User: A tryptophan sits among the helix residues at this site on a non-specific serine/threonine protein kinase from Protostomia. What does a minibinder need to fit there?

Target sequence: MERLRSSQNREVRIGNYKVVRKIGCGSFGDIYLGIYIHSGERVAIKVESSKVRHPQLNYERRIYRALRPAHGLPRIRYFHKEEHYQAMVMDLLGPSLERLFQFCERAFTIKTVLLLAEQMLRRVEYVHNRGFLHRDIKPDNFLMGLGTMSKQVYLIDFGLSKKYLDITTGVHIPYREERSLTGTARYASIGAHAGVESARRDDMVAVGYVLMYFNRGSLPWQDLKASTKQQKYERIHEKKISVSIEVLCEGFPCEFTMYLNYCRGMGFYDKPNYDFICRMFRMLRNGLNLRPGLIYDWDMLMMKFHNTQKNPGIGMRVFPPKQKEDDGISGEPIIKDEKCNFWP

Starting binder: MSEYREELLEWMAESYDFDEMILIAEQAFDDPEAIEQLKKFLELIAKKKGGKKELSSFTGKELKILLDALSQKDSKSFAKAIEELEKENK

Predicted complex (target, then binder):
Amino acid sequence: MERLRSSQNREVRIGNYKVVRKIGCGSFGDIYLGIYIHSGERVAIKVESSKVRHPQLNYERRIYRALRPAHGLPRIRYFHKEEHYQAMVMDLLGPSLERLFQFCERAFTIKTVLLLAEQMLRRVEYVHNRGFLHRDIKPDNFLMGLGTMSKQVYLIDFGLSKKYLDITTGVHIPYREERSLTGTARYASIGAHAGVESARRDDMVAVGYVLMYFNRGSLPWQDLKASTKQQKYERIHEKKISVSIEVLCEGFPCEFTMYLNYCRGMGFYDKPNYDFICRMFRMLRNGLNLRPGLIYDWDMLMMKFHNTQKNPGIGMRVFPPKQKEDDGISGEPIIKDEKCNFWP
Amino acid sequence: MSEYREELLEWMAESYDFDEMILIAEQAFDDPEAIEQLKKFLELIAKKKGGKKELSSFTGKELKILLDALSQKDSKSFAKAIEELEKENK
Repeated sequence: MERLRSSQNREVRIGNYKVVRKIGCGSFGDIYLGIYIHSGERVAIKVESSKVRHPQLNYERRIYRALRPAHGLPRIRYFHKEEHYQAMVMDLLGPSLERLFQFCERAFTIKTVLLLAEQMLRRVEYVHNRGFLHRDIKPDNFLMGLGTMSKQVYLIDFGLSKKYLDITTGVHIPYREERSLTGTARYASIGAHAGVESARRDDMVAVGYVLMYFNRGSLPWQDLKASTKQQKYERIHEKKISVSIEVLCEGFPCEFTMYLNYCRGMGFYDKPNYDFICRMFRMLRNGLNLRPGLIYDWDMLMMKFHNTQKNPGIGMRVFPPKQKEDDGISGEPIIKDEKCNFWP
Repeated sequence: MSEYREELLEWMAESYDFDEMILIAEQAFDDPEAIEQLKKFLELIAKKKGGKKELSSFTGKELKILLDALSQKDSKSFAKAIEELEKENK
């Protein structure tokens, strides 16, 4: 794509944005570093081929528009559609939590986990309060910001999102079963594996699994082997059932057990008590007498690394999502959900 | 270790001002003299840069000197870094 019109190594452009280089590769297309030609401001450009089986980029754009104005979500700056591809220009953000977790050698201190938990929950709350479910909560979809926003957590990737509530009328989608698994199997709720329609509780369970992934270094159902993708998902489902929340959270503060038990006890229509949960984690953090300030493990680790000195200048980077560790599940296409009135 | 280590360090360096750098160092280092030398180094750079207190104002050479000293985390390394900075700016 980036060189579609250049046989002479010419500049590749999308509107007023120069495409600089590929910085990422996702399940649904590529992400490029771009520069606004009039100011030099750096941006991210997400590109989707017109030949993909389940186009998601325009749907994702419409979700971002419906979530405006938003703090902690990237802003969409431009959308371009042509015969062979679509492109969405958006705010450039920093590294994903998955990348930072790997950078910290897959070990976060409790301080880092709790600082992230409060922000992640507030991002999810914001999306839920606007009538949407994210449905693909995972470390790869939480990114840190740039510059002055480098301490803030952003939530991205709304291609699998679904409207669950008409915020004007208060009408919630109905309970349904026999739904295909949507999102990433590692972080999916037991209900999602069982084919139950997703609700707010399922996003909240996924947050809990991400937090325990950060605490433990891995999840017990990670890296299970199977002959087929369907068999692998069944093994993951069985493992999630067999490992109790108490066993999953053993050795960590009881607040994590309380959180996951709370989420699993929620009914399909229930609104999570986001304030109570955030307060519970904040009180835990305050009670641990941890060093003050918004200082994460990667900040501390940076003070310990030798710089191998290859390119001593400072350059902007966008840290792409890590290559998927599970094969993602192509869930039921969001565009075909007859119960969601958001899309004509 | 991490295949994106240099990119992450650049992101972090772009993110810090001098006050944040000092705060992180105060929590990361065991050597109070090293922290004082870091403050002196950053003050010299800020003076050279017209009062700017951001790592993005560093030249590549200044950044290399800082990062090499940070890897050693002691007062001698920062004292050496200050000497190198003063020699090159004369």

Model: Every structure and outcome here is computed rather than measured, so treat each as a plausible guess. That tryptophan, Trp298, forms a largely nonpolar surface with the target's Pro95, Phe103 and Met302. Binder helix 1 lies across it, while helix 2 meets target Ile295, Asp299 and Met303. The starting binder is our baseline until a mutant outranks it.

User: What does p.Gly60Ala do?

Model: Predicted binding is about the same, so glycine stays. Neither residue at this helix 4 position holds a steady target contact, though the backbone of binder Gln27 gains a hydrogen bond to target Arg291.

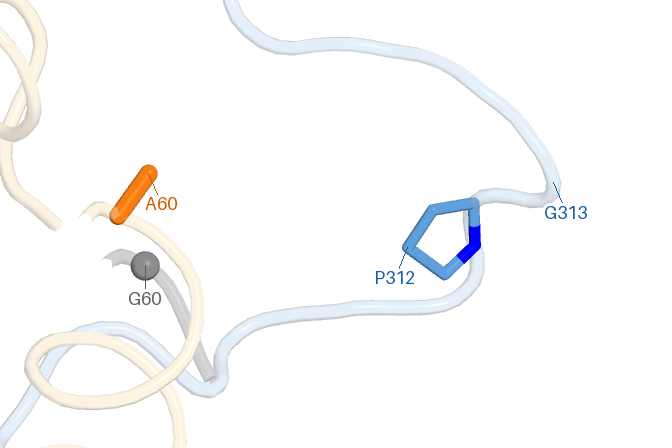
The p.Gly60Ala site, with the old residue gray, the new one orange, and target Pro312 and Gly313 blue. Dashes in these pictures mark polar contacts in a single prediction; the text counts only contacts that most of the models share.

User: And p.Leu63Pro, in the same helix?

Model: It is a comparable predicted binder and is not kept. Neither side chain settles against the target. Proline can disturb a helix, which may be why the pose shifts and binder Lys73 leaves target Lys304.

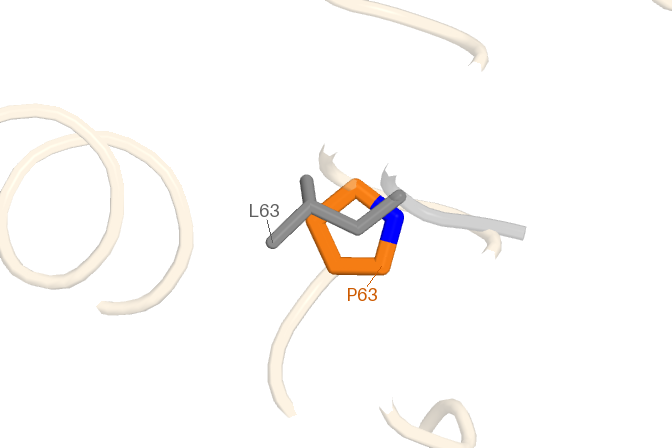
The p.Leu63Pro site, with the old binder laid onto the new pose.

User: How does p.Leu8Val fare?

Model: This mutant is a better predicted binder and becomes the baseline. In helix 1, leucine touches target Pro95 and Phe103, whereas valine touches Leu100 and Phe103. Binder Tyr4, Glu7 and Leu9 gain contacts as Trp11, Met21 and Lys73 lose some, so the benefit may lie in how the helix seats.

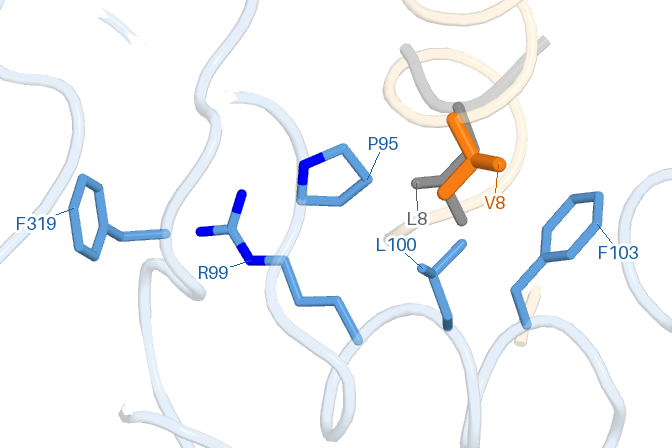
The p.Leu8Val mutation beside target Pro95, Leu100 and Phe103.

User: What about p.Phe58Met?

Model: It also gives a better predicted binder, and joins Val8 in the baseline. This loop position has no lasting target contact with either residue, and binder Glu7 loses its packing against target Arg99. The contacts do not explain the gain.

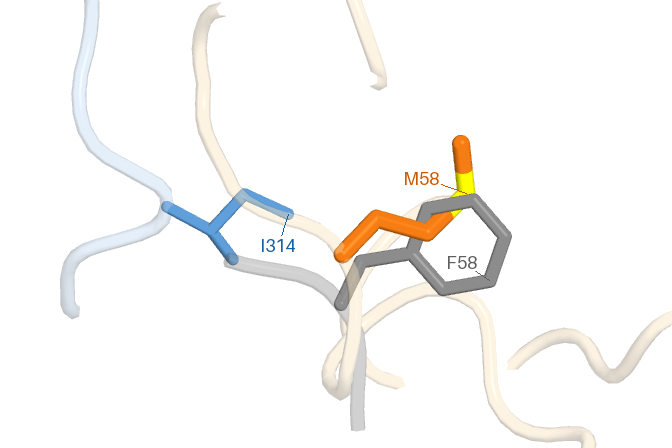
The p.Phe58Met mutation with target Ile314.

User: Does p.Met21Leu matter?

Model: Predicted binding hardly moves, and methionine remains. This helix 2 residue trades target Met302 for Met303, apparently an even exchange of nonpolar partners.

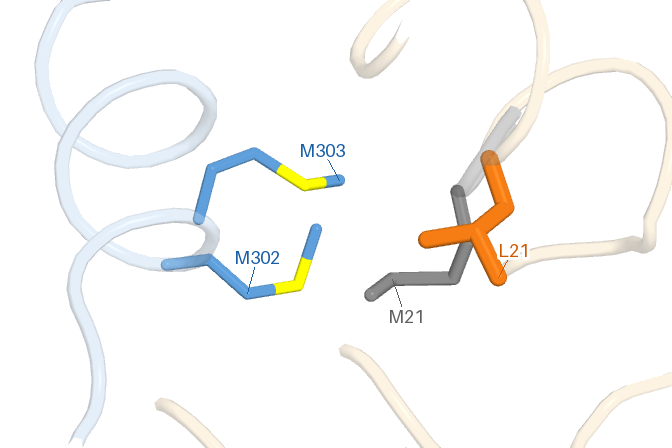
The p.Met21Leu mutation near target Met302 and Met303.

User: What happens with p.Glu7Ala?

Model: The mutant is neither a better nor a poorer predicted binder, so Glu7 stays. Glutamate forms a salt bridge with target Arg99 and rests against Phe319, while alanine only grazes Val318. That charge pair seems dispensable.

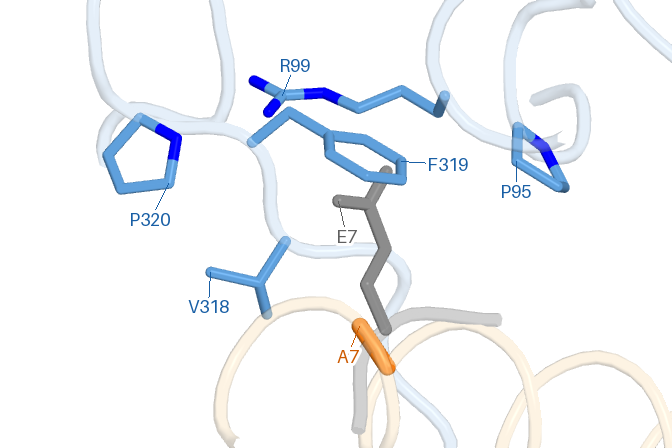
The p.Glu7Ala mutation with target Arg99, Val318 and Phe319.

User: And p.Met12Phe?

Model: That is a poorer predicted binder, and it is dropped. Both side chains reach from helix 1 to target Phe103, Trp298 and Met302. Although binder Phe29 picks up target Met303, binder Tyr16 loses its packing against target Ser150 and Met302 and its hydrogen bond to Lys151. The rigid ring may displace a neighbour that flexible methionine accommodates.

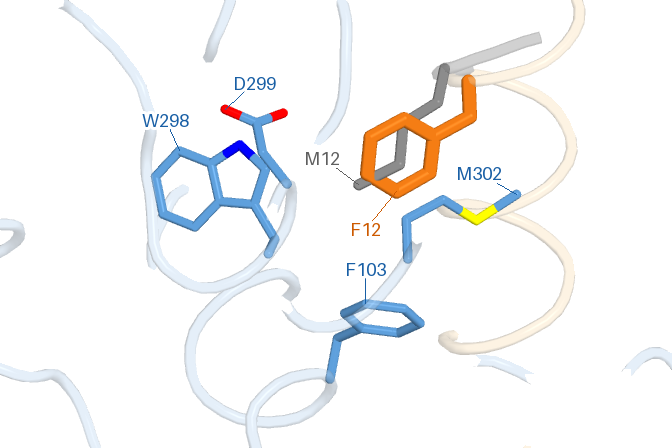
The p.Met12Phe mutation among target Phe103, Trp298 and Met302.

User: What does the charge reversal p.Glu6Lys do?

Model: It leaves predicted binding much as it is, and the baseline stands. Glutamate only brushes target Arg317 and lysine finds no regular partner, so charge probably matters little here.

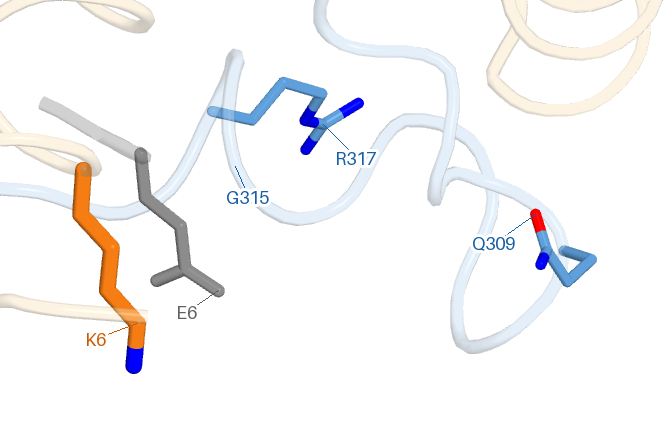
The p.Glu6Lys mutation with target Gln309 and Arg317.

User: How about p.Leu9Phe?

Model: A similar predicted binder results, so leucine is retained. It touches target Phe103, Met302 and Phe305, of which phenylalanine keeps only Phe305. A new hydrogen bond from binder Tyr4 to target Gln102 may offset the loss.

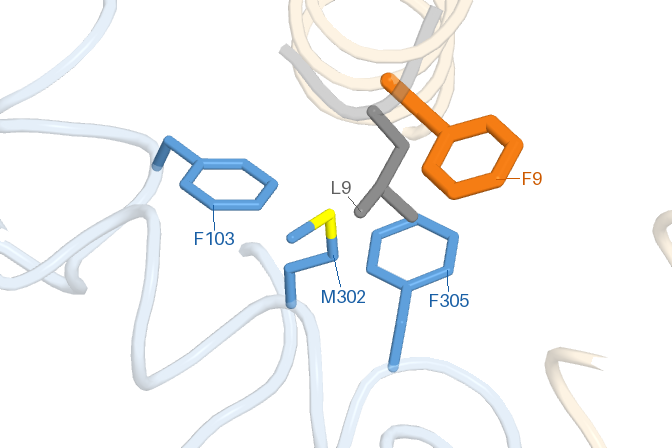
The p.Leu9Phe mutation beside target Phe103, Met302 and Phe305.

User: And p.Arg5Tyr?

Model: Predicted binding is level with the baseline, which keeps arginine. Either residue lies against target Phe103 and Phe305, suggesting that arginine's long stem serves as well as a ring. Binder Glu10 gains target Gly313, while binder Leu9 loses target Met302.

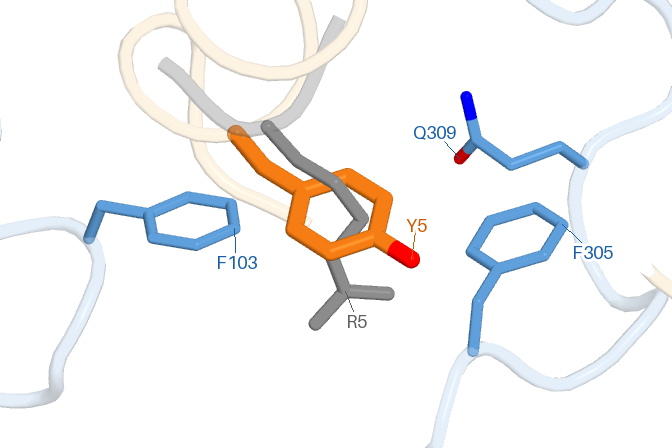
The p.Arg5Tyr mutation near target Phe103 and Phe305.

User: What comes of p.Ile24Trp?

Model: It makes a far poorer predicted binder and is discarded. Isoleucine nestles from helix 2 against target Ile295, Asp299 and Met303. With tryptophan, the binder cannot be placed reliably, perhaps because the ring is too bulky for that space.

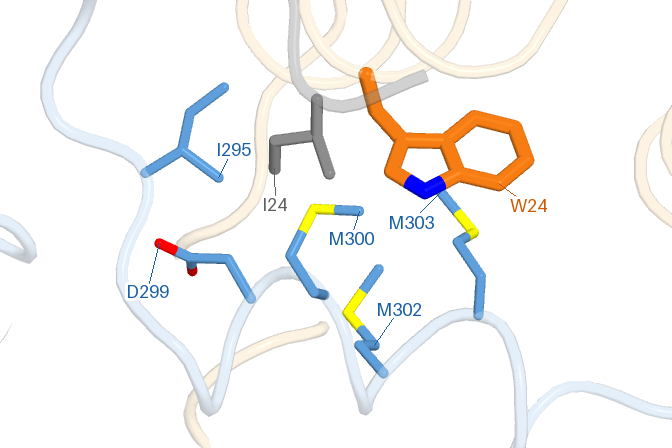
The p.Ile24Trp mutation with target Ile295, Asp299 and Met303.

User: How does p.Tyr4Gln compare?

Model: As a predicted binder it is roughly equal, and tyrosine stays. The ring contacts target Arg99, Gln102 and Pro320. Glutamine keeps Arg99 and hydrogen-bonds to Gln102, plausibly a fair substitute, though binder Leu9 loses target Met302.

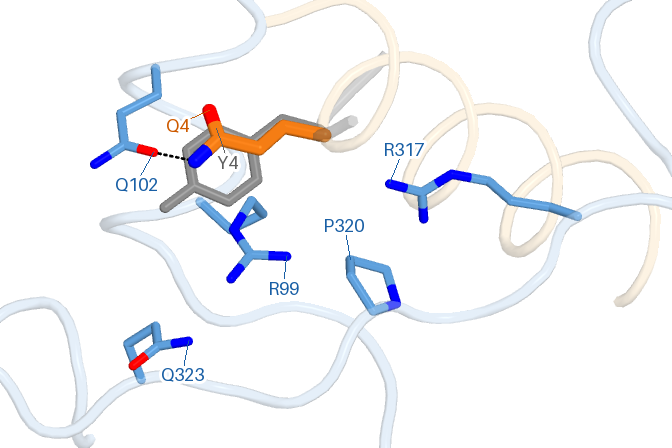
The p.Tyr4Gln mutation beside target Arg99, Gln102 and Pro320.

User: What about p.Ile24Leu?

Model: This is a much poorer predicted binder, so isoleucine remains. Leucine still meets target Ile295, Asp299 and Met303, and binder Gln27 and Phe29 even gain contacts, but binder Tyr16 loses target Ser150 and Lys151. Since both an isomer and bulky tryptophan fare badly, isoleucine's particular shape, branched close to the backbone, probably matters.

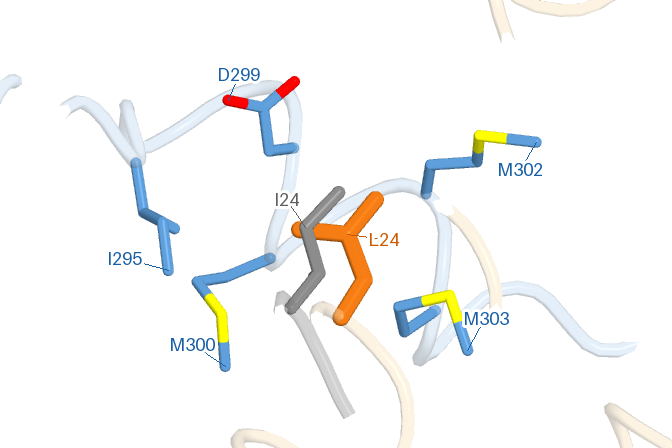
The p.Ile24Leu mutation among target Ile295, Asp299 and Met303.

User: And p.Trp11Leu?

Model: The mutant is a far poorer predicted binder and is set aside. Tryptophan spreads from helix 1 over target Gly94, Pro95, Met144, Ser150 and Trp298, and hydrogen-bonds to the backbone of Gly145. Leucine touches just target Leu146, in a different pose. It has neither the broad ring nor its hydrogen-bond donor, which together likely anchor the helix.

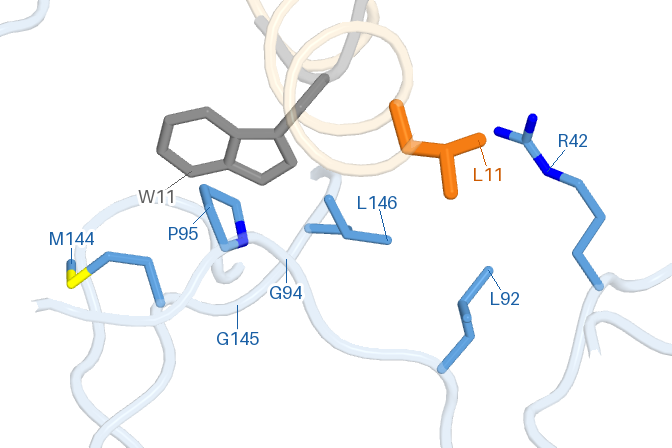
The p.Trp11Leu mutation with target Pro95, Met144, Gly145 and Leu146.

User: What does p.Glu10Asp change?

Model: Little in predicted binding, so it is not adopted. Glutamate's salt bridge to target Arg317 gives way to glancing contacts with that loop, presumably because aspartate is shorter. Binder Tyr16 also loses its hydrogen bond to target Lys151, so that bond alone seems unlikely to explain the earlier setbacks.

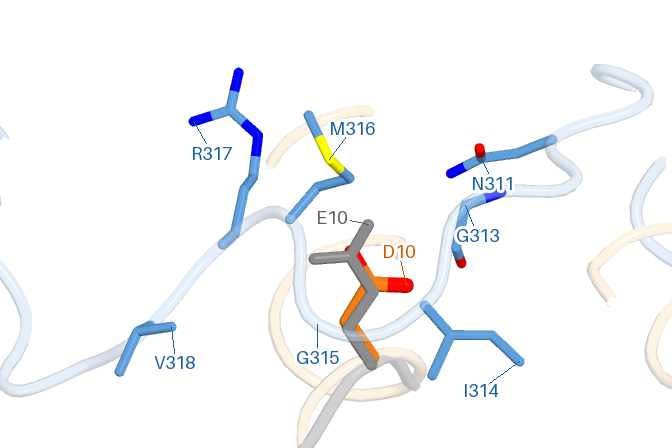
The p.Glu10Asp mutation near target Asn311, Ile314 and Arg317.

User: How does p.Tyr16Lys do?

Model: It yields a much poorer predicted binder, and the baseline keeps tyrosine. From the loop after helix 1, the ring touches target Ser150, Lys151, Asp299 and Met302, with hydrogen bonds to Lys151 and Asp299. The mutant has no trustworthy placement, so its contacts are unknown, but a flexible, charged chain probably cannot replace that ring.

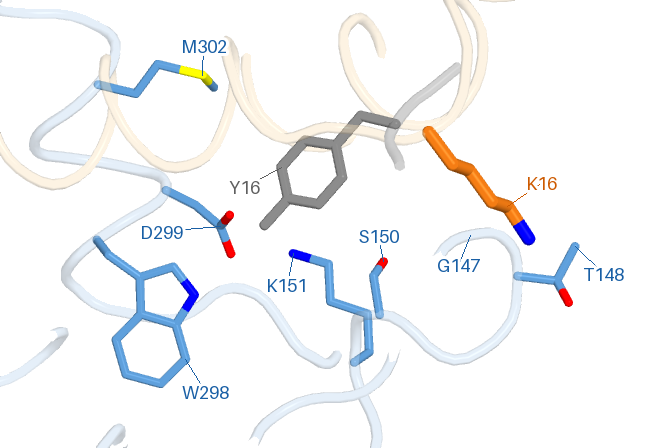
The p.Tyr16Lys mutant laid onto the earlier pose, with target Ser150, Lys151, Asp299 and Met302.

User: And p.Val8Tyr?

Model: It is a better predicted binder and becomes the baseline. Valine touches target Leu100 and Phe103. Tyrosine keeps Phe103, reaches Trp298 and Met302, and hydrogen-bonds to Asp299 and the Trp298 backbone. A ring with a polar tip appears to suit this nonpolar patch and its polar edge. Binder Leu9 and Met12 give up some packing, while Met1, Glu3 and Tyr4 gain contacts.

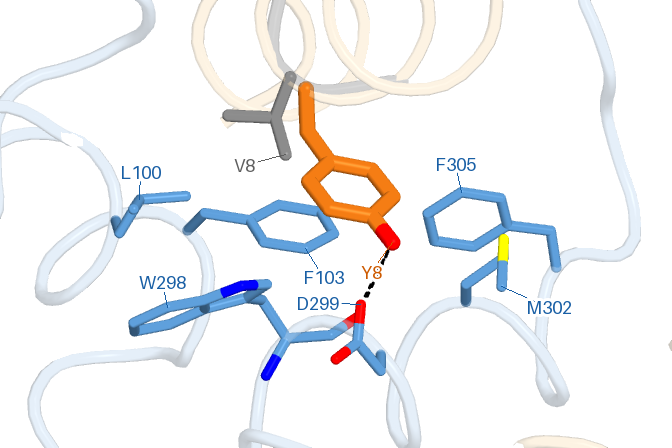
The p.Val8Tyr mutation among target Phe103, Trp298, Asp299 and Met302.

User: Which design is best overall?

Model: The one carrying p.Leu8Tyr, reached through valine, and p.Phe58Met. It is a far better predicted binder than the start, with a confidently modelled interface.

Its sequence: MSEYREEYLEWMAESYDFDEMILIAEQAFDDPEAIEQLKKFLELIAKKKGGKKELSSMTGKELKILLDALSQKDSKSFAKAIEELEKENK

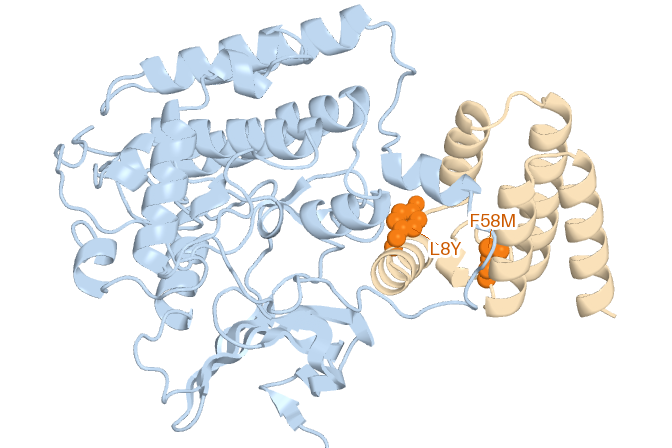
The whole final complex, with the target pale blue, the binder pale orange, and side chains that differ from the start as orange spheres.

User: So what does this target want from a binder?

Model: The predictions favor aromatic residues that both pack and hydrogen-bond: Trp11 at target Pro95, Met144 and Gly145, Tyr8 at target Phe103, Trp298 and Asp299, and Tyr16 at target Ser150 and Asp299. They also favor isoleucine's shape at binder position 24, flexible methionine at 12 and, for unclear reasons, methionine at 58.

Binder positions 4 to 7, 9, 10, 21, 60 and 63 tolerate the substitutions tried, even where a salt bridge is lost. The predictions argue against leucine at 11, lysine at 16, phenylalanine at 12, and either leucine or tryptophan at 24.